User: The target is a bacterial GFA family protein.

Target sequence: MATGGCLCGAVRYEVNGPLRDVLLCHCVECRRWHGHVSASTAVTRDDLVLTQDRGLRWFRSPGSDAGARRGFCVECGSSLFWDAPGRATISIAAGTLDGRTGLRLAGHWYVSEASDYYELPDDGLPHHERSGAREGRATTAS

Starting binder: GAEEFYRNNPELRKSFKKSFWLFLTNENRLSDEEADKLFEMNDEEFIEALAEYASEEDFREWFEEAREELLA

Backbone model:
């Protein structure tokens, strides 16, 4: 079980299931929302429990084909969640987890959308044009 | 193997699916969107999905660890 929340405590949560390793998203919307790339983990919805939701508000992403929304704390501005209808999992901003996470950085999404103020790291991790290893492939793997 | 374990342990199926979801997402094998579809599958569809990985060494290693964790 892991716990986390926003800077001020008006949004708090528990995670009662496995979290995937952390992925960085370099897309323009993420950079605008976060002031830099997002760093997210994810969990199935039934394993995320809000323990304090006083500050929680949602903003619908204007360019999302999936109808995604971003959860943040209205009191301190912390970004916590990314959520899309019909998905079994919800993304959590990894920096909002308390204490040691046991997670590692595992890859990068939307790398062609990175800004000129930084370089993509030479970290040996997968760098994807979109959100996954299979995006943009011409043939099926098998 | 993994298919038999899934069939024979109905109380663990939800947790098993979550463990397999980790296997699929931690190595960037599938996006979150692609991997989330596991949770919409019926048991037969899920068993077919497991079978696609049965010959891979890392899948076998994952299953051995997952089984131990789920039974602990």
């Amino acid at each position: 079980m892991a716990t986390g929340g926003c800077l001020c405590g008006a949004v708090r949560y528990e995670v009662n299931g496995p979290l995937r390793d952390v992925l960085l998203c370099h897309c323009v919307e993420c950079r605008r929302w976060h002031g830099h790339v997002s760093a997210s983990t994810a969990v199935t919805r039934d394993d995320l429990v809000l323990t304090q939701d006083r500050g929680l508000r949602w903003f619908r992403s204007p360019g999302s084909d999936a109808g995604a929304r971003r959860g943040f704390c209205v009191e301190c501005g912390s970004s916590l969640f990314w959520d899309a209808p019909g998905r079994a999992t919800i993304s959590i901003a990894a920096g909002t987890l308390d204490g040691r996470t046991g997670l590692r950085l595992a890859g990068h999404w939307y790398v062609s959308e990175a800004s000129d103020y930084y370089e993509l790291p030479d970290d040996g991790l997968p760098h994807h044009e979109r959100s996954g290893a299979r995006e943009g492939r011409a043939t099926t793997a098998s | 193997g993994a298919e038999e374990f899934y069939r024979n342990n109905p109380e663990l199926r939800k947790s098993f699916k979550k463990s397999f979801w980790l296997f699929l997402t931690n190595e960037n094998r599938l996006s979150d969107e692609e991997a989330d579809k596991l949770f919409e599958m019926n048991d037969e569809e899920f068993i077919e999905a497991l079978a696609e990985y049965a010959s891979e060494e890392d899948f076998r290693e994952w299953f051995e660890e997952a089984r131990e964790e789920l039974l602990a």

All structures and binding effects here are computed, not measured.

The binder's L22 rests on target P18 and R20, and L30 grazes target R134. Is predicted binding increased, decreased or unchanged by L22F/L30I?

Advisor: Greatly decreased, with no reliable pose. Phenylalanine may be too bulky beside P18 and R20, though either mutation could be responsible.

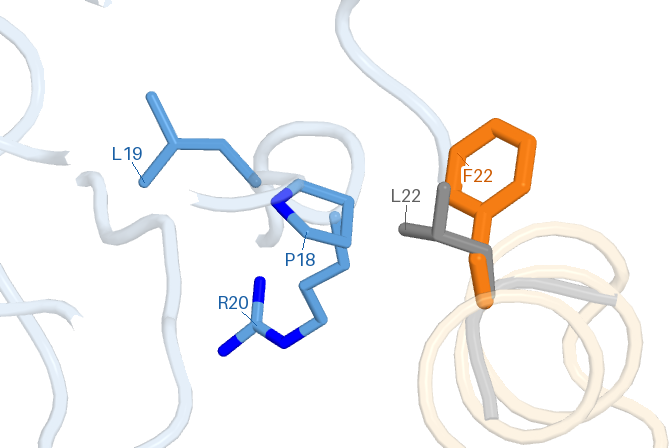
L22F overlaid on the earlier pose near P18 and R20, with the old side chain gray, the new one orange and target residues blue. Throughout, dashed lines are the polar contacts of just the one model drawn; the text counts only contacts that most of the models share.

User: What is the predicted consequence of L22V alone, at that same P18 and R20 contact?

Advisor: Binding is predicted to strengthen, making this the baseline. V22 keeps P18 and lets go of R20, suggesting that a compact hydrophobic side chain fits better.

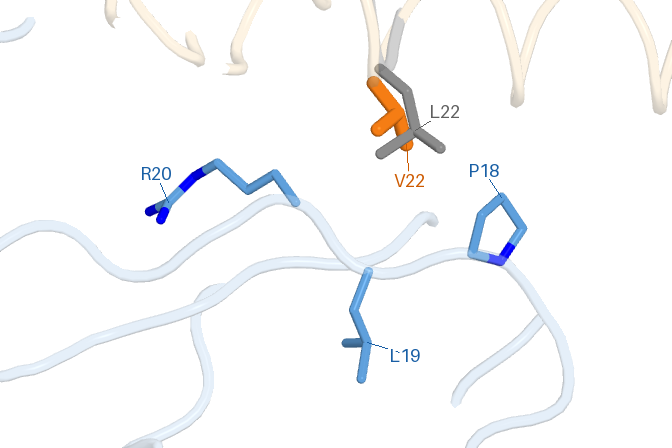
L22V beside target P18, L19 and R20.

User: Binder E27 pairs with target R104, E33 lies against R87, and F39 against T44 and A88. Does E27D/E33W/F39Y reduce predicted binding?

Advisor: Yes, it does. W33 spreads over target A66, W82, A84 and R87, and Y39 keeps its neighbors, but the shorter D27 loses the salt bridge. The added packing apparently fails to offset that loss or the new hydroxyl.

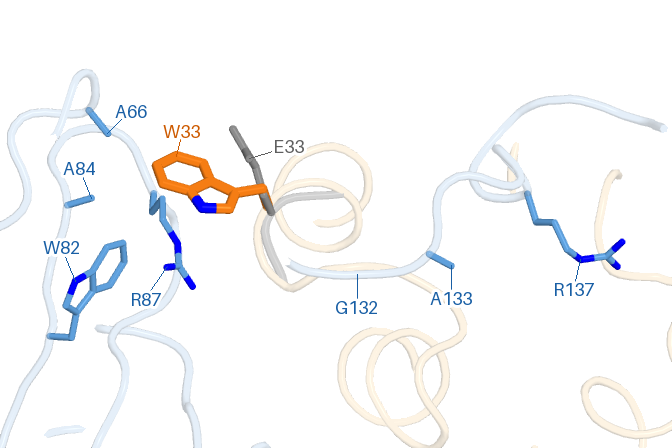
E33W with target A66, W82, A84 and R87.

User: Binder D36 forms a salt bridge with target R87 and hydrogen bonds with A88 and T89, while F39 covers T44 and A88. Is D36F/F39G bad news in the model?

Advisor: Yes, predicted binding suffers badly, and no dependable pose emerges. Phenylalanine cannot make aspartate's hydrogen bonds, and glycine has no side chain to pack, so both may contribute.

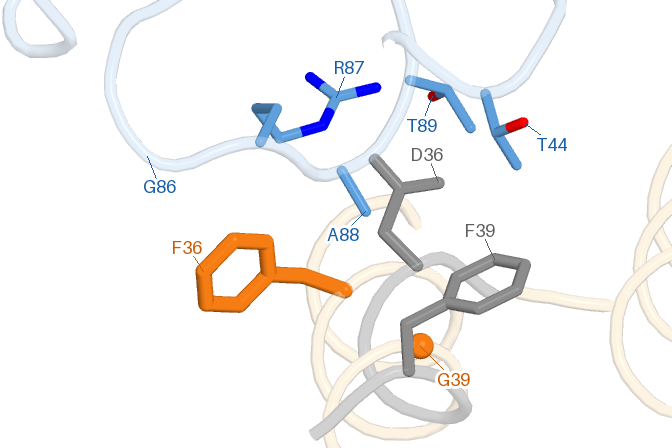
D36F/F39G overlaid on the earlier pose near target T44, R87, A88 and T89.

User: Binder K18 lies along target P18 and T44 and pairs with D46 and D47; E27 pairs with R104. Is K18Q/E27T a predicted upgrade over the baseline?

Advisor: No, a large downgrade. The binder shifts, Q18 hydrogen bonds to T44 and D47, T27 has no stable partner, and binder K14 loses D46. Neutral side chains probably cannot replace those salt bridges.

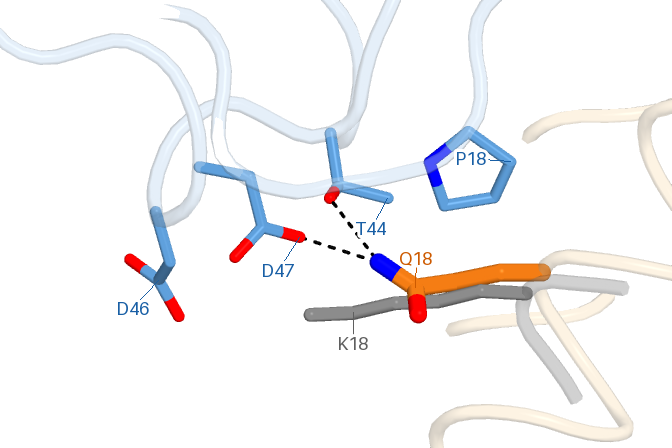
K18Q with target P18, T44, D46 and D47.

User: How would you classify the predicted effect of F39Q, replacing the ring on target T44 and A88?

Advisor: A large decrease in predicted binding, without a trustworthy pose. This single mutation suggests that the patch needs a hydrophobic cover, which a polar amide cannot supply.

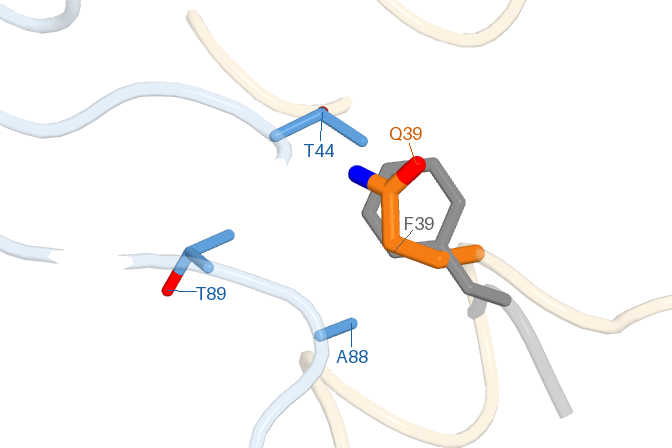
F39Q near target T44, A88 and T89.

User: What does the model expect from D36Y, at the aspartate that engages target R87, A88 and T89?

Advisor: Weaker predicted binding. Y36 only leans on R87, displacing binder E33, and the salt bridge and hydrogen bonds vanish. A small acid seems better suited to this loop's backbone and the T89 hydroxyl.

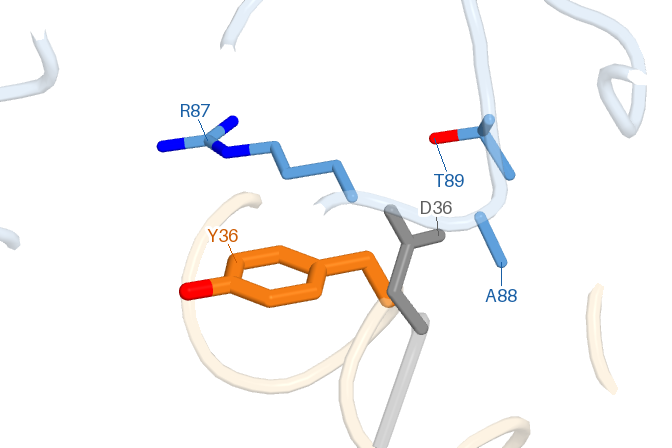
D36Y beside target R87, A88 and T89.

User: Binder T25 touches target R20, E33 touches R87, and F39 touches T44 and A88. Does T25Y/E33Y/F39L lower predicted binding?

Advisor: Yes, sharply. Y25 hydrogen bonds to R20, Y33 finds no lasting partner, and L39 keeps T44 and A88. The pose moves, and binder D32 trades R20 for R87. Disturbing the R20 pairing may be the cost, but no mutation is isolated.

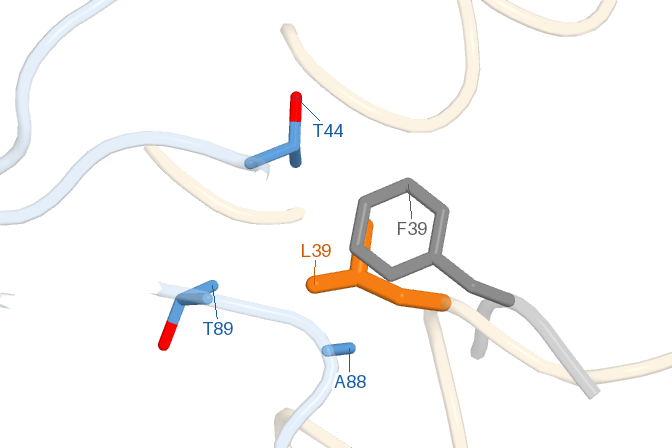
F39L with target T44, A88 and T89.

User: Binder L30, in a loop, only brushes target R134. Is L30K bad news for predicted binding?

Advisor: No, it is about neutral, so the baseline keeps L30. K30 makes no persistent contact, and there was probably little to lose in this pose.

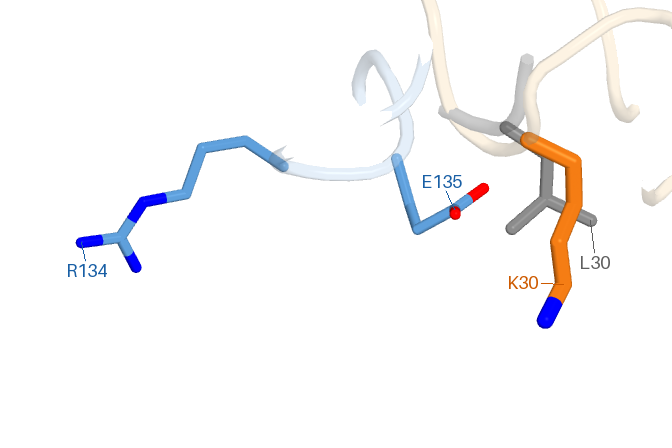
L30K near target R134 and E135.

User: Binder D32 forms a salt bridge with target R20. Does the model rate D32Q an upgrade?

Advisor: No, a downgrade. Q32 hydrogen bonds to R20, T89 and S91, but the charge pair is gone, and binder E33 and D36 lose their hold on R87 and A88, respectively. R20 appears to prefer an acid.

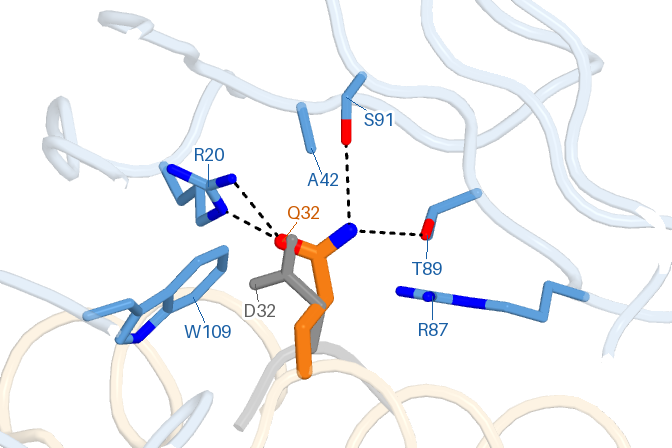
D32Q among target R20, R87, T89 and S91.

User: Binder V22 touches target P18, while N28 hydrogen bonds to A106 and W109 and rests on P126 and H128. Does predicted binding rise, fall or hold with V22L/N28S?

Advisor: It falls. L22 regains R20, and S28 keeps only P126. Leucine already fared worse than valine, so the lost hydrogen bonds need not be the cause.

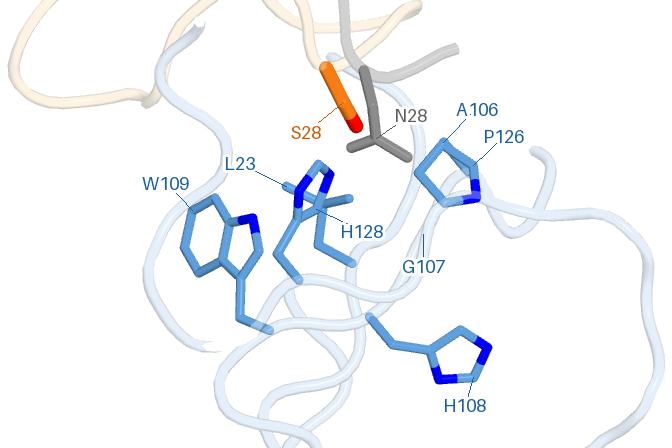
N28S near target A106, W109, P126 and H128.

User: N28 has those same partners, and binder R29 skims target R134. What is the expected consequence of N28R/R29K?

Advisor: Predicted binding strengthens, and both mutations join the baseline. The binder repositions: R28 hardly reaches the target, but K29 settles on P126, and the backbones of K29 and S31 hydrogen bond to that of target A133. This new seating may explain the gain.

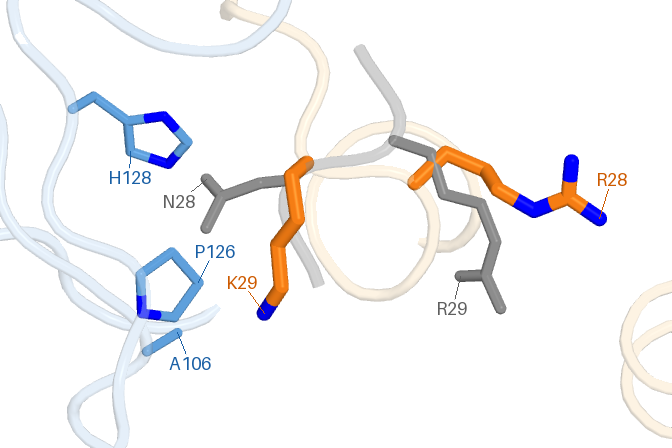
N28R/R29K with the old binder overlaid on the new pose, near target A106, P126 and H128.

User: Binder K14, L38 and A49 have no stable target contacts in this baseline. Does K14R/L38V/A49V reduce predicted binding?

Advisor: No, it increases it, and all three carry forward. R14 forms a salt bridge with target D46, while V38, V49 and the binder's L24 gather around A138. Both the charge pair and the hydrophobic cluster could help.

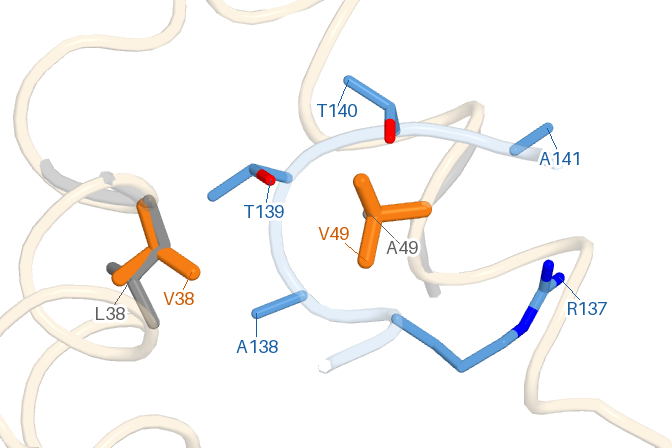
A49V and L38V beside target R137, A138 and T139.

User: Binder W21 lies on target R20, A42 and T89, and S31 grazes S131 and G132. Is W21I/S31L bad news in the prediction?

Advisor: Yes, predicted binding suffers heavily. L31 reaches target W109, but I21 loses its contacts, and the shifted binder gives up the bond between K29 and target A133. Isoleucine is probably too small to replace tryptophan, though L31 may also drive the shift.

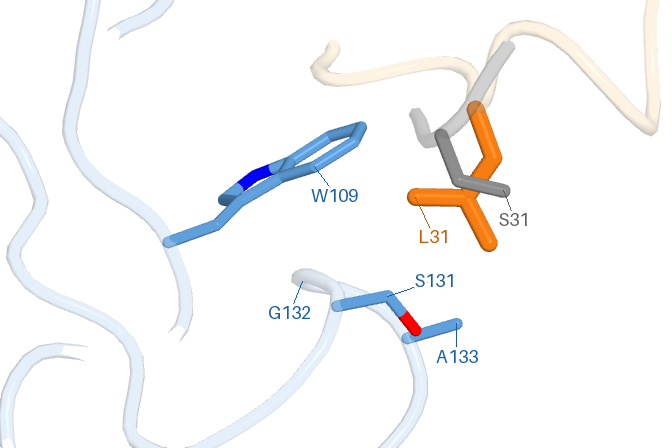
S31L near target W109, S131, G132 and A133.

User: Binder V22 contacts target P18, E33 contacts R87, and K37 contacts T139. Is V22A/E33R/K37R an expected upgrade?

Advisor: No, a steep downgrade. All three new residues nearly lose touch with their partners, and binder K29 releases P126 and A133. Alanine may be too short, and R33 may repel R87.

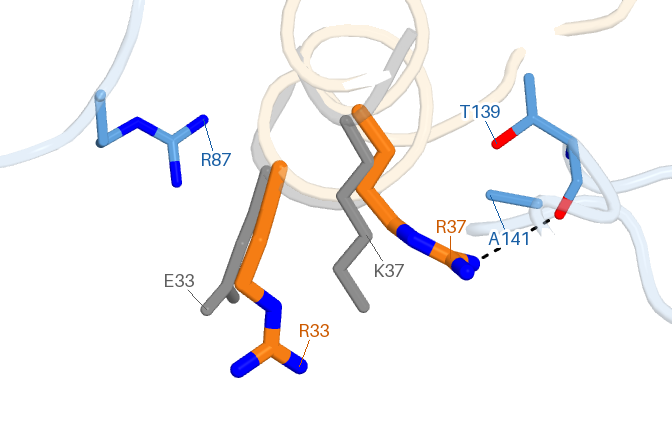
K37R and E33R with target R87, T139 and A141.

User: Binder R28, in the second helix, just brushes target A133. Classify the predicted effect of R28P on binding.

Advisor: Strongly decreased. P28 touches target L23, but neighboring K29 loses P126 and A133. Proline likely distorts the backbone that positions K29.

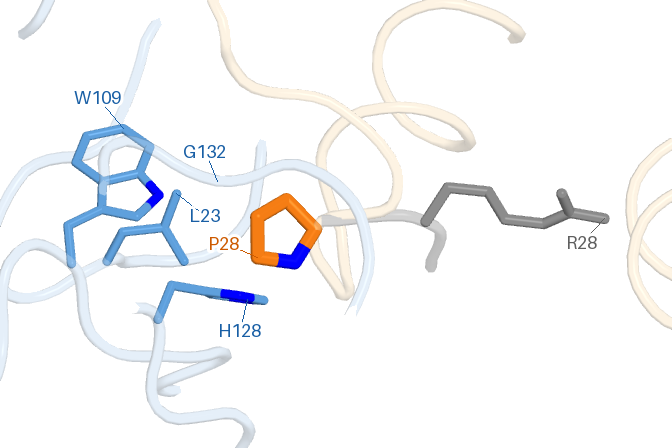
R28P with the old binder overlaid on the new pose, near target L23, W109 and H128.

User: R28 has that one light contact, and binder D36 hydrogen bonds to target A88 and T89. What follows from R28L/D36H in the model?

Advisor: Much weaker predicted binding. L28 has no steady partner, while H36 still hydrogen bonds to A88 and T89. Binder K29 loses its A133 bond and E33 loses R87, but new salt bridges form elsewhere, so the contacts do not fully explain the drop.

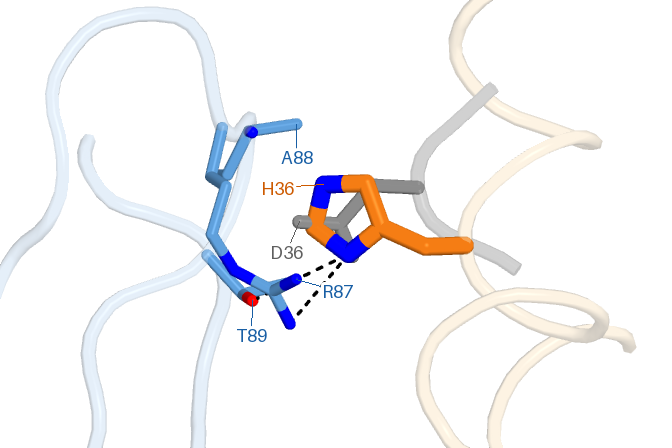
D36H beside target R87, A88 and T89.

User: Binder N26 hydrogen bonds to the backbone of target D21, and D32 pairs with R20. Does N26S/D32W weaken predicted binding?

Advisor: Yes, severely, leaving no credible pose. Tryptophan removes the charge facing R20, as glutamine did, and adds bulk; serine may also fall short of D21.

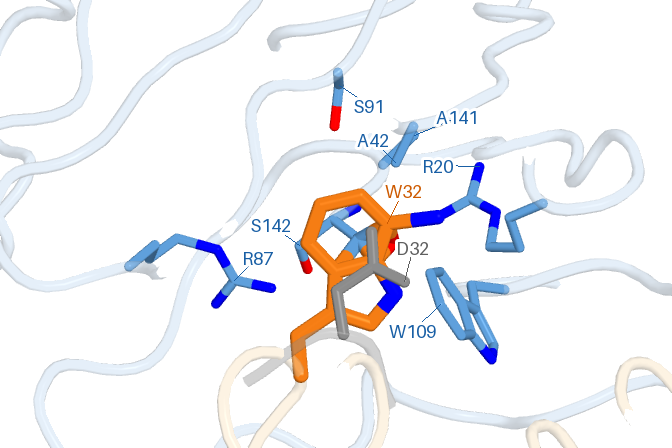
D32W near target R20, A42, R87 and S91.

User: Binder K18 pairs with target D46 and D47, and F39 sits on T44 and A88. Is K18E/F39Y bad news for modelled binding?

Advisor: Yes, predicted binding drops steeply. Y39 hydrogen bonds to T44 and keeps A88, but E18 places a negative charge beside D47. Repulsion replacing attraction is the likeliest reason, although the tyrosine may contribute.

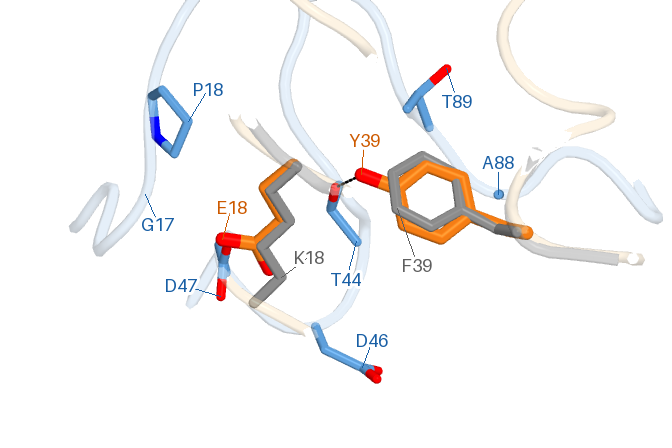
K18E/F39Y with target P18, T44, D46, D47 and A88.

User: Which design comes out best overall?

Advisor: The one carrying K14R/L22V/N28R/R29K/L38V/A49V. It is predicted to bind far better than the start, with a confidently modelled interface.

Final binder: GAEEFYRNNPELRRSFKKSFWVFLTNERKLSDEEADKVFEMNDEEFIEVLAEYASEEDFREWFEEAREELLA

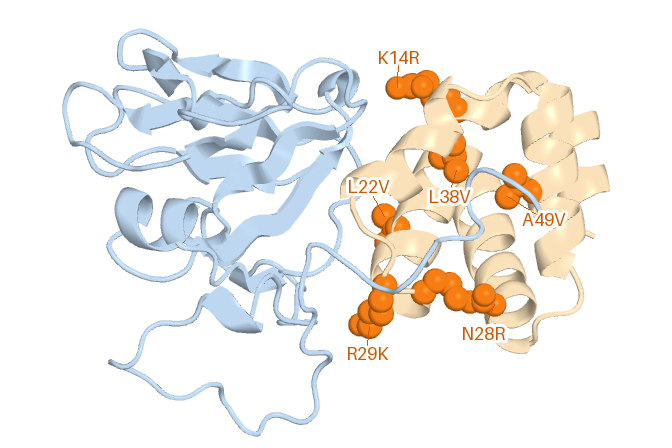
The final complex, with the target pale blue, the binder pale orange and side chains that differ from the start as orange spheres.

User: What does this target want from a binder?

Advisor: The predictions favor positive side chains at binder positions 14 and 18, facing target D46 and D47, and an acid at 32, facing R20. Position 36 does best as aspartate, bonded to A88 and T89, and N26 adds a hydrogen bond to D21.

The favored packing uses tryptophan at 21 over target R20, A42 and T89, compact valine at 22 on P18, and phenylalanine at 39 on T44 and A88. The best design also seats K29 against target P126 and A133 and surrounds A138 with aliphatic residues at 24, 30, 38 and 49. Support is clearest at 22, 32, 36 and 39, where single mutations isolate the effects.

The predictions argue against removing charge pairs, putting like charges together, a polar residue at 39, large rings at 32 or 36, and proline at 28. New contacts often fail to compensate for the ones they displace.